# Replacements in a nanobody against a putative DsbA family isomerase

The target was a putative DsbA family dithiol-disulfide isomerase from Rhodobacterales.

Target sequence: MKSPVLTIDFFHDAVCGWCFVMSPKLRKLAAEFPIRVRHRTFVLQDSPAKLAATFGSAEKAKSVILGHWERCAEHDEGGRINVEGMRRQRFPYPTGLLNAKACKAAELQAGDARHWDYFDAVQVAHLTENRNIADETALLDAALSCGLDAGRLRKDMHSAEVAQLVSRDRQLAASWRISAVPTLAVSGGKWQLRHGSLSQMRAELALFVSYEQA

Starting nanobody binder, numbered sequentially along the chain: QVQLVESGGGPVEAGGSLRLSCAASGRTFWINAMAWFRQAPGKEREFLSVLDLGFDDKSIADSVKGRFTMSRDPAKITVYLQMNGLKPEDTAVYYCAAHPNWNWYFLKYGGGPADWGQGTQVTVSS

Predicted structure:
């Protein structure tokens, strides 16, 4: 296997529709370019209370965020985002702390590639199947769908070690002044690969690869 | 972190044209959207146009639609505002703005841009 020319830190939160649109494009690019993708957990809102405070109420939060899902769906070629299905759900819009911990637990089992697979599975549960990803049951089902050990994931996602890993990613985002997701930080935060069309992302990534090879 | 420098302003006769430029420097690969605003004497700042640098999606205010066009230099973080059919009421200071969030929605609904240029004066004589 050829060593990667550069590393991309993919900062994500499974509640984010734009992460869902971006992830498959990044997989295509990772197959085309000598890059390593490293996964960084980012928690947009720590708790339902903080989400409600940010938007004015839990109802307002869900309404505004589903408006953002509609825009994500316009850029989602596969038609995977089910906005109306989520609008009909009775649970409040989920927050990301528990699923961030689950992602790190998946990483402990099987590394970066399985973190990515697990993150994508959680996003399918959230954006396509409209399950409550603040619910541990949904997170364990996603682990089973990826062939992970769900019992170990359940144990690890509540561990101090995983809490520390999530905290370290959040501290890294703060030190790099990352305040939004998805963010693709390139070469230790020297650059960002902008989320956009696949062709624009390909062009910018080719440029960054050329800078590192020069 | 990001420095924005507008240019291309100045006096122009009614019916004339100007092309404004905004060049970004500093952490330019961290800019996701760029926008143009203006502020006429005694008025509040008015949104004119925004360009999402990742999707090349753009929006332009109805008040200038058909006369003003926003574009970008594909090789640099530089945006332009082409202004045609200028009228005395277009007299204003024109500002370039940038935002690290690619979702320009926040520029329109009160979040505001993260970085501003110093502005360039456009004066349209009758």
């Amino acid at each position: 296997m050829k060593s990667p020319v550069l590393t991309i830190d993919f900062f994500h939160d499974a509640v984010c529709g734009w992460c869902f649109v971006m992830s498959p494009k990044l997989r295509k690019l990772a197959a085309e370019f000598p890059i390593r993708v490293r996964h960084r957990t980012f928690v947009l809102q720590d708790s339902p209370a903080k989400l409600a405070a940010t938007f004015g109420s839990a109802e307002k939060a869900k309404s505004v965020i589903l408006g953002h899902w509609e825009r994500c769906a316009e850029h989602d070629e596969g038609g995977r985002i089910n906005v109306e299905g989520m609008r009909r759900q009775r649970f409040p819009y989920p927050t990301g702390l528990l699923n961030a911990k689950a992602c790190k637990a998946a990483e402990l089992q099987a590394g970066d590639a399985r973190h990515w697979d697990y993150f994508d599975a959680v996003q399918v549960a959230h954006l396509t199947e409209n399950r409550n990803i603040a619910d541990e049951t949904a997170l364990l089902d996603a682990a089973l769908s990826c062939g992970l050990d769900a019992g170990r994931l359940r144990k690890d996602m509540h561990s101090a070690e995983v809490a520390q890993l999530v905290s370290r990613d959040r501290q890294l985002a703060a030190s790099w002044r990352i305040s939004a997701v998805p963010t693709l930080a390139v070469s230790g935060g020297k650059w960002q690969l902008r989320h956009g069309s696949l062709s624009q992302m390909r062009a910018e990534l080719a440029l960054f690869v050329s800078y590192e090879q020069a | 972190q990001v420095q924005l420098v507008e240019s291309g302003g100045g006096p122009v006769e009614a019916g004339g044209s100007l092309r404004l430029s905004c060049a970004a420097s500093g952490r330019t690969f961290w800019i996701n959207a760029m926008a143009w605003f203006r502020q006429a004497p005694g008025k509040e700042r008015e949104f004119l146009s925004v360009l999402d640098l990742g999707f090349d999606d753009k929006s332009i205010a109805d008040s200038v639609k058909g006369r003003f066009t926003m574009s970008r230099d594909p090789a640099k973080i530089t945006v332009y505002l082409q202004m045609n059919g200028l009228k005395p009421e277009d007299t204003a200071v024109y500002y370039c703005a940038a935002h690290p969030n690619w979702n320009w929605y926040f520029l329109k609904y009160g979040g505001g841009p993260a970085d501003w240029g110093q502005g360039t004066q456009v004066t349209v004589s009758s």

All structures and binding outcomes described here were predicted by computation, not measured.

## Step 1: D56G and W102F

In the starting binder, the first reference, CDR2 residue D56 hydrogen-bonded to target Q200, and CDR3 residue W102 packed against target W18. With D56G and W102F, predicted affinity improved over the reference. G56 made no steady contact, while F102 reached both target W18 and H195. The smaller ring may have fitted better, although either replacement could have been responsible. Both were carried forward.

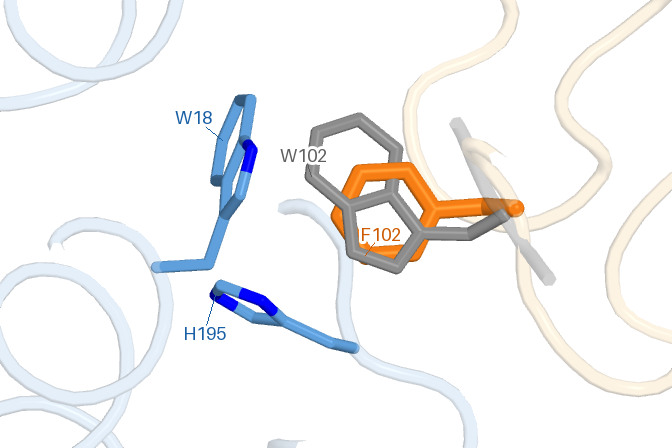
W102F beside target W18 and H195, with the old side chain gray, the new one orange and target residues blue. Here and below, any dashes link polar atoms that lie close in one sampled model; the text counts only contacts that most of the models share.

## Step 2: F29W and G54P

Binder F29, in CDR1, packed against target W191 and F208, while G54, in CDR2, grazed target H195 to S197 and Q200. The binder received F29W and G54P, and the predicted outcome was a steep decline. W29 added contacts with target R194, E204 and L207, and P54 rested on target H195, but binder W30 lost its hydrogen bond to target G189. The larger ring may have displaced CDR1, or proline may have strained CDR2. Neither was kept.

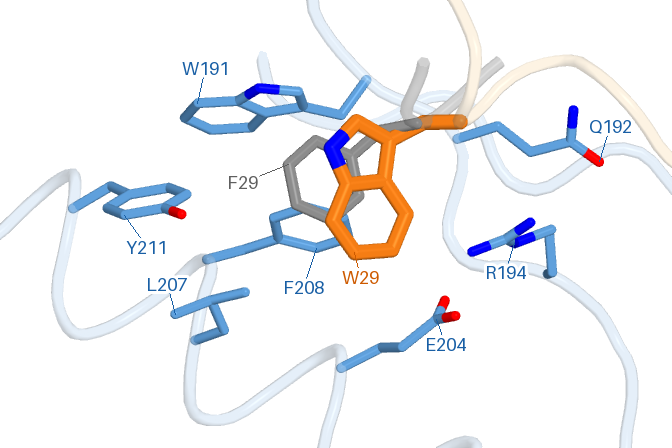
F29W among target W191, Q192, R194, E204, L207, F208 and Y211.

## Step 3: R27G, W30D and F55Y

Binder R27 and W30 hydrogen-bonded to the backbone of target G189, and W30 also covered a patch including target I178 and W191. Binder F55 lay against target W18, H75, H195 and G196. The predicted verdict on the R27G, W30D and F55Y variant was a severely impaired binder. It had no reliable pose and was discarded. Placing a charge or a hydroxyl on hydrophobic surface was a possible cause.

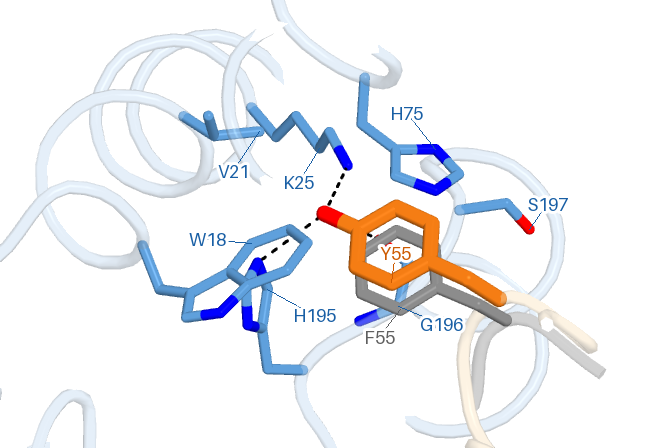
F55Y with target W18, V21, K25, H75 and H195 to S197.

## Step 4: F102L

Binder F102 sat against target W18 and H195. With F102L, the modelled hold on the target tightened. L102 retained both contacts and added a backbone hydrogen bond to target W18, while binder N103 gained a hydrogen bond to target H68. A compact hydrophobic side chain probably let CDR3 settle closer. This variant became the reference.

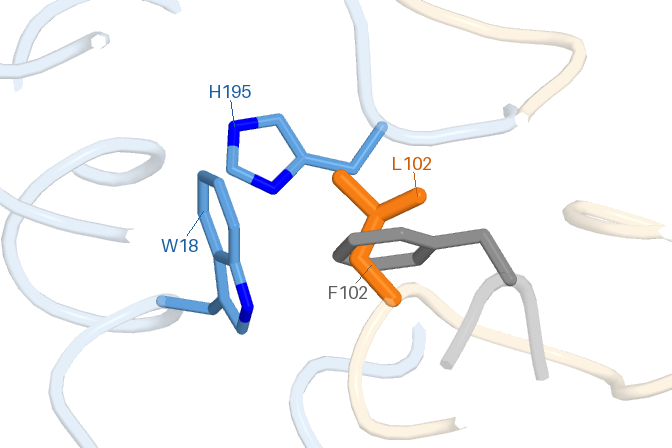
F102L next to target W18 and H195.

## Step 5: T28R and F55D

The backbone of binder T28 hydrogen-bonded to target R194, and binder F55 packed against target W18, H75, G196 and S197. T28R and F55D sent predicted binding far below the reference. No dependable complex emerged, and both were dropped. Aspartate probably could not replace the ring's packing, and arginine may have been repelled by target R194.

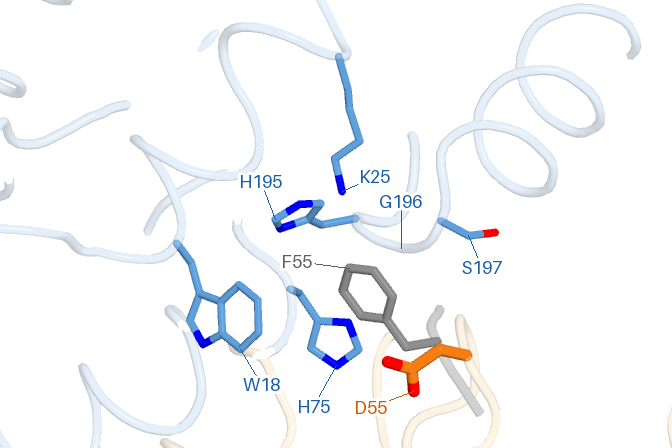
F55D laid onto the earlier design's pose, with target W18, K25, H75 and H195 to S197.

## Step 6: G54H and P100L

Binder G54 shared a backbone hydrogen bond with target S197, and P100, in CDR3, made one to target Q192. With G54H and P100L, predicted affinity diminished sharply. The binder could not be placed with confidence, so the reference stood. Glycine and proline both shape the backbone, and losing either may have distorted a binding loop.

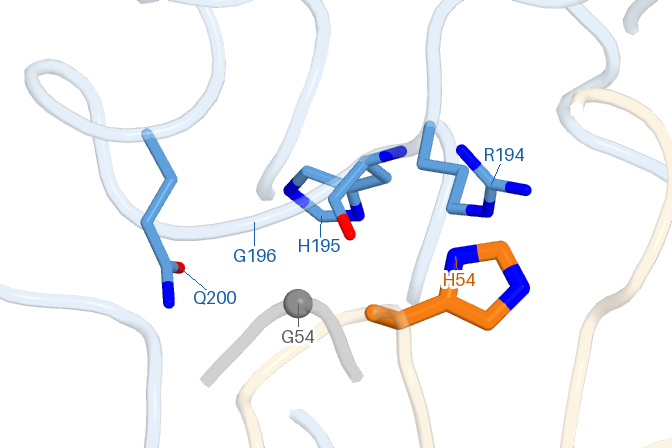
G54H near target R194, H195, G196 and Q200.

## Step 7: F106W

Binder F106, in CDR3, packed against the target's helical residues F55, V64, I65 and H68. The replacement F106W was made, and the computed outcome was a decline. W106 touched only target F55, and binder N101 and L102 lost hydrogen bonds to target V181 and W18, respectively. In this version of the loop, the larger ring apparently disturbed its neighbors. The reference was unchanged.

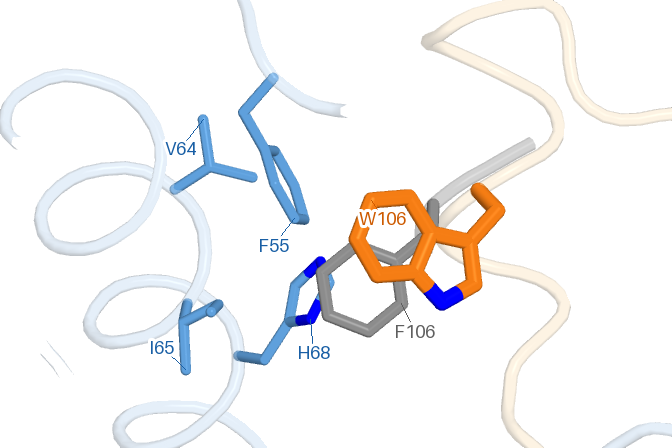
F106W with target F55, V64, I65 and H68.

## Step 8: F55Q and P100Q

Binder F55 occupied the site between target W18 and H75, and binder P100 bonded through its backbone to target Q192. The F55Q and P100Q variant was predicted to be a greatly impaired binder. Q55 hydrogen-bonded to target H75 and H195, and Q100 to the backbone of target R177 and S179, but several CDR1 contacts disappeared. The new bonds presumably could not make up for the lost aromatic ring or loop rigidity. Neither replacement was retained.

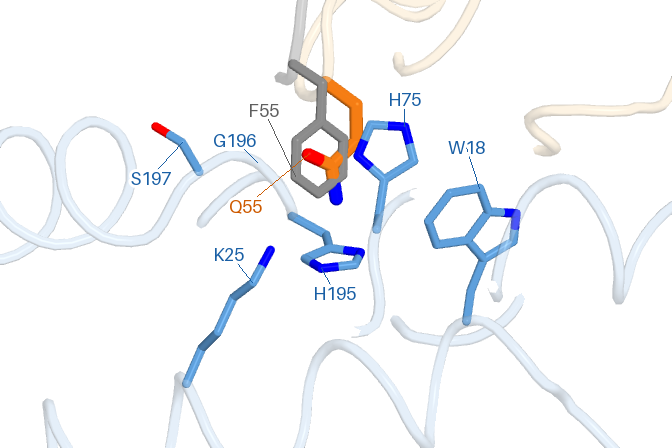
F55Q among target W18, K25, H75 and H195 to S197.

## Step 9: F29G, D52I and L53E

Binder F29 rested on target W191 and F208. In CDR2, D52 only brushed target R71, and the backbone of L53 hydrogen-bonded to target Q200. With F29G, D52I and L53E, the predicted hold loosened drastically. The variant lacked a credible pose and was set aside. Removing the ring at position 29 was a plausible cause, but the CDR2 replacements may also have contributed.

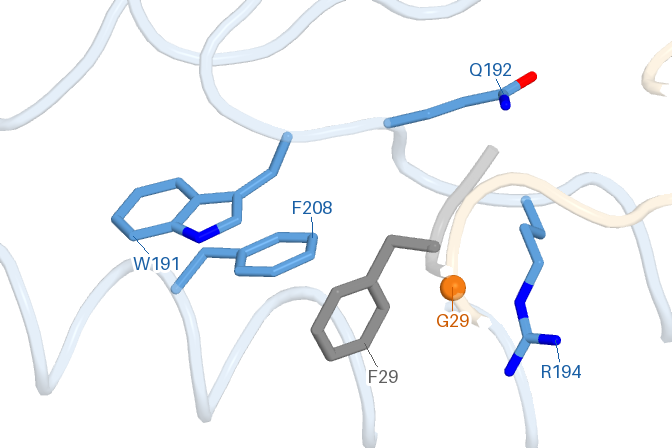
F29G with target W191, Q192, R194 and F208.

## Step 10: N32Q, N101S and N103D

Binder N32, in CDR1, packed against target R194 and hydrogen-bonded to the backbone of target H195. Binder N101 and N103 bonded to the backbone of target V181, and N103 also to target H68. N32Q, N101S and N103D left predicted binding about level with the reference. Q32 preserved both contacts, S101 only grazed target A180, and D103 had no steady partner, while binder Y105 gained a bond to target H68. The lost bonds seemed dispensable or compensated. The reference remained in place.

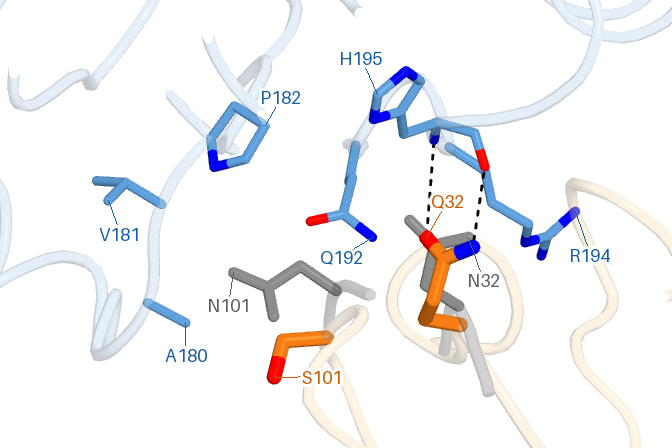
N32Q and N101S with target A180 to P182, Q192, R194 and H195.

## Step 11: I31L and F55K

The backbone of binder I31 hydrogen-bonded to target R194, and binder F55 lay against target W18 and H75. With I31L and F55K, predicted affinity fell far below the reference. No trustworthy pose was found, and both were rejected. A flexible, charged lysine seemed a poor substitute for the ring, though I31L was not tested separately.

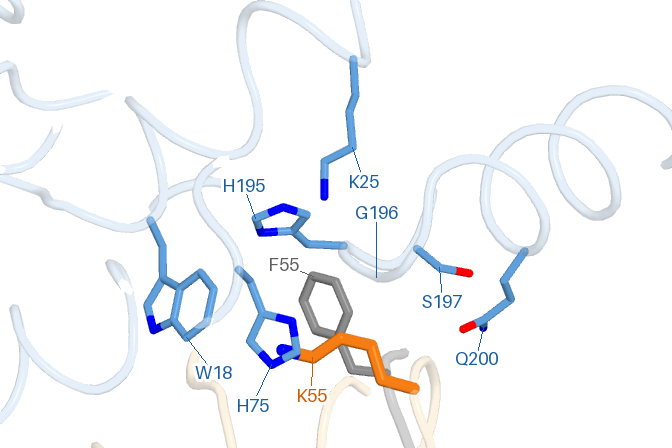
F55K laid onto the earlier design's pose, with target W18, K25, H75, H195 to S197 and Q200.

## Step 12: F55L and D57N

Binder F55 and D57 both contacted target H75, D57 through a hydrogen bond close to the like-charged target E74. The binder received F55L and D57N, and the modelled outcome was a large decline. Its position on the target was uncertain, and neither replacement was kept. Hydrophobicity alone may have been insufficient at position 55, or the charge of D57 may have mattered.

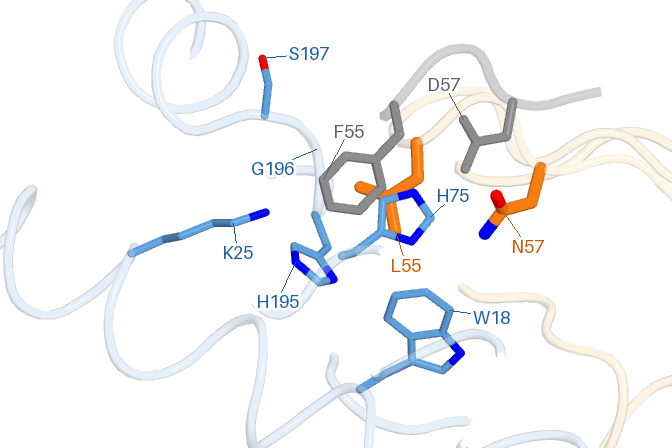
F55L and D57N with target W18, K25, H75 and H195 to S197.

## Step 13: N101S and F106W

Binder N101 hydrogen-bonded to the backbone of target V181, and binder F106 packed against target F55, V64, I65 and H68. The predicted verdict on N101S with F106W was an improved binder. S101 scarcely touched target A180 and W106 had no steady contact, but binder R27 newly engaged target W176 and R177, and binder N32 bonded to target Q192. Because F106W alone had fared worse, serine may have helped the loop accommodate tryptophan, although the contacts did not explain the gain. Both were carried forward.

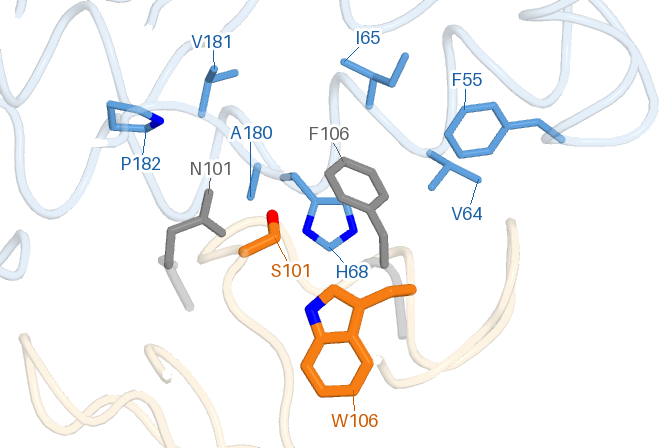
F106W and N101S with target F55, V64, I65, H68 and A180 to P182.

## Step 14: N103D and G110P

In CDR3, binder N103 hydrogen-bonded to target W18, and G110 lightly touched target T54. N103D and G110P brought predicted binding down from the reference. D103 kept the bond and packed against target H68, P110 made no steady contact, and some CDR1 contacts were lost. N103D had been tolerated with other partners in step 10, so proline may have constrained the loop, but its effect was not isolated. Both were discarded.

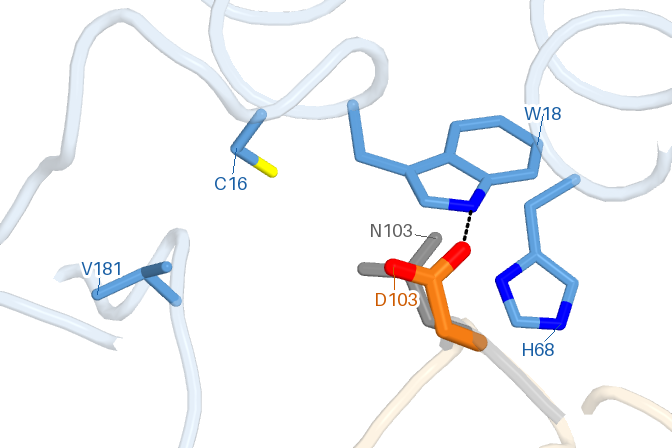
N103D near target C16, W18, H68 and V181.

## Step 15: W30S, N32Q and A33T

In CDR1, binder W30 covered target I178, T183, A185, G189, W191 and Q192. Binder N32 hydrogen-bonded to target Q192 and R194, and A33 had no steady contact. With W30S, N32Q and A33T, predicted affinity improved over the reference. S30 only skimmed target Q192, Q32 packed against target R194 and bonded to the backbone of target H195, and T33 stayed out of steady contact. The broad packing of W30 was apparently dispensable in this combination, but the contacts did not explain the improvement. All three were retained.

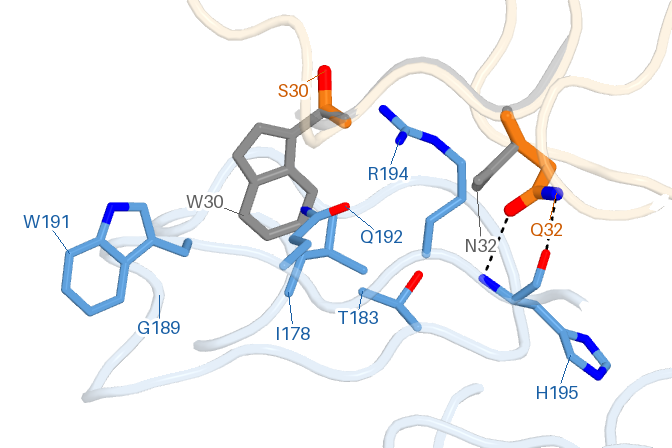
W30S and N32Q with target I178, T183, G189, W191, Q192, R194 and H195.

## The resulting design and the target's preferences

The step 15 variant was the best overall, with a confidently modelled interface and far better predicted binding than the start. It carried W30S, N32Q, A33T, D56G, N101S, W102L and F106W.

Final sequence: QVQLVESGGGPVEAGGSLRLSCAASGRTFSIQTMAWFRQAPGKEREFLSVLDLGFGDKSIADSVKGRFTMSRDPAKITVYLQMNGLKPEDTAVYYCAAHPSLNWYWLKYGGGPADWGQGTQVTVSS

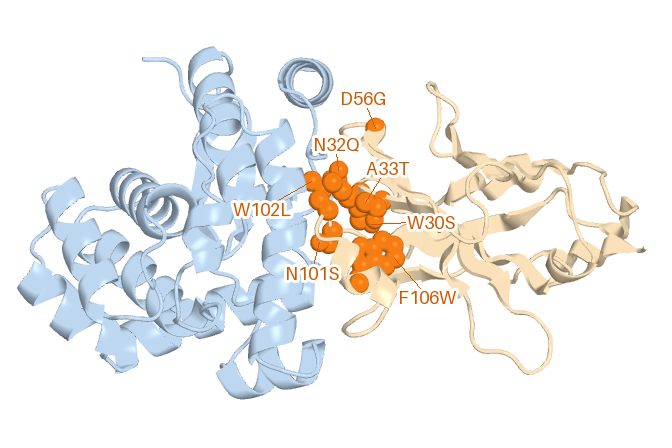
The whole final complex, with the target pale blue, the binder pale orange and side chains that differ from the start as orange spheres.

The predictions favored hydrophobic packing around target W18 and H195, supplied by phenylalanine at binder position 55 and a compact leucine at 102. Every variant that replaced binder F55 fared far worse, although each carried another replacement too.

In CDR1, the favored design placed F29 on target W191 and Q192, bonded the backbones of T28 and I31 to target R194, and used the amide residue Q32 against target R194 and H195. The binder's acidic D57 paired with target R71 and H75, while its aromatic W104, Y105 and Y109 covered helical target residues, including V64, I65, H68 and R71. Small side chains were accepted at binder positions 30, 56 and 101.

The predictions argued against replacing binder F55 and, less firmly, F29, G54 or P100, and against introducing W106 without S101. They also gave no reason to pursue extra contacts for their own sake, since some variants gained contacts and declined while others shed them and improved.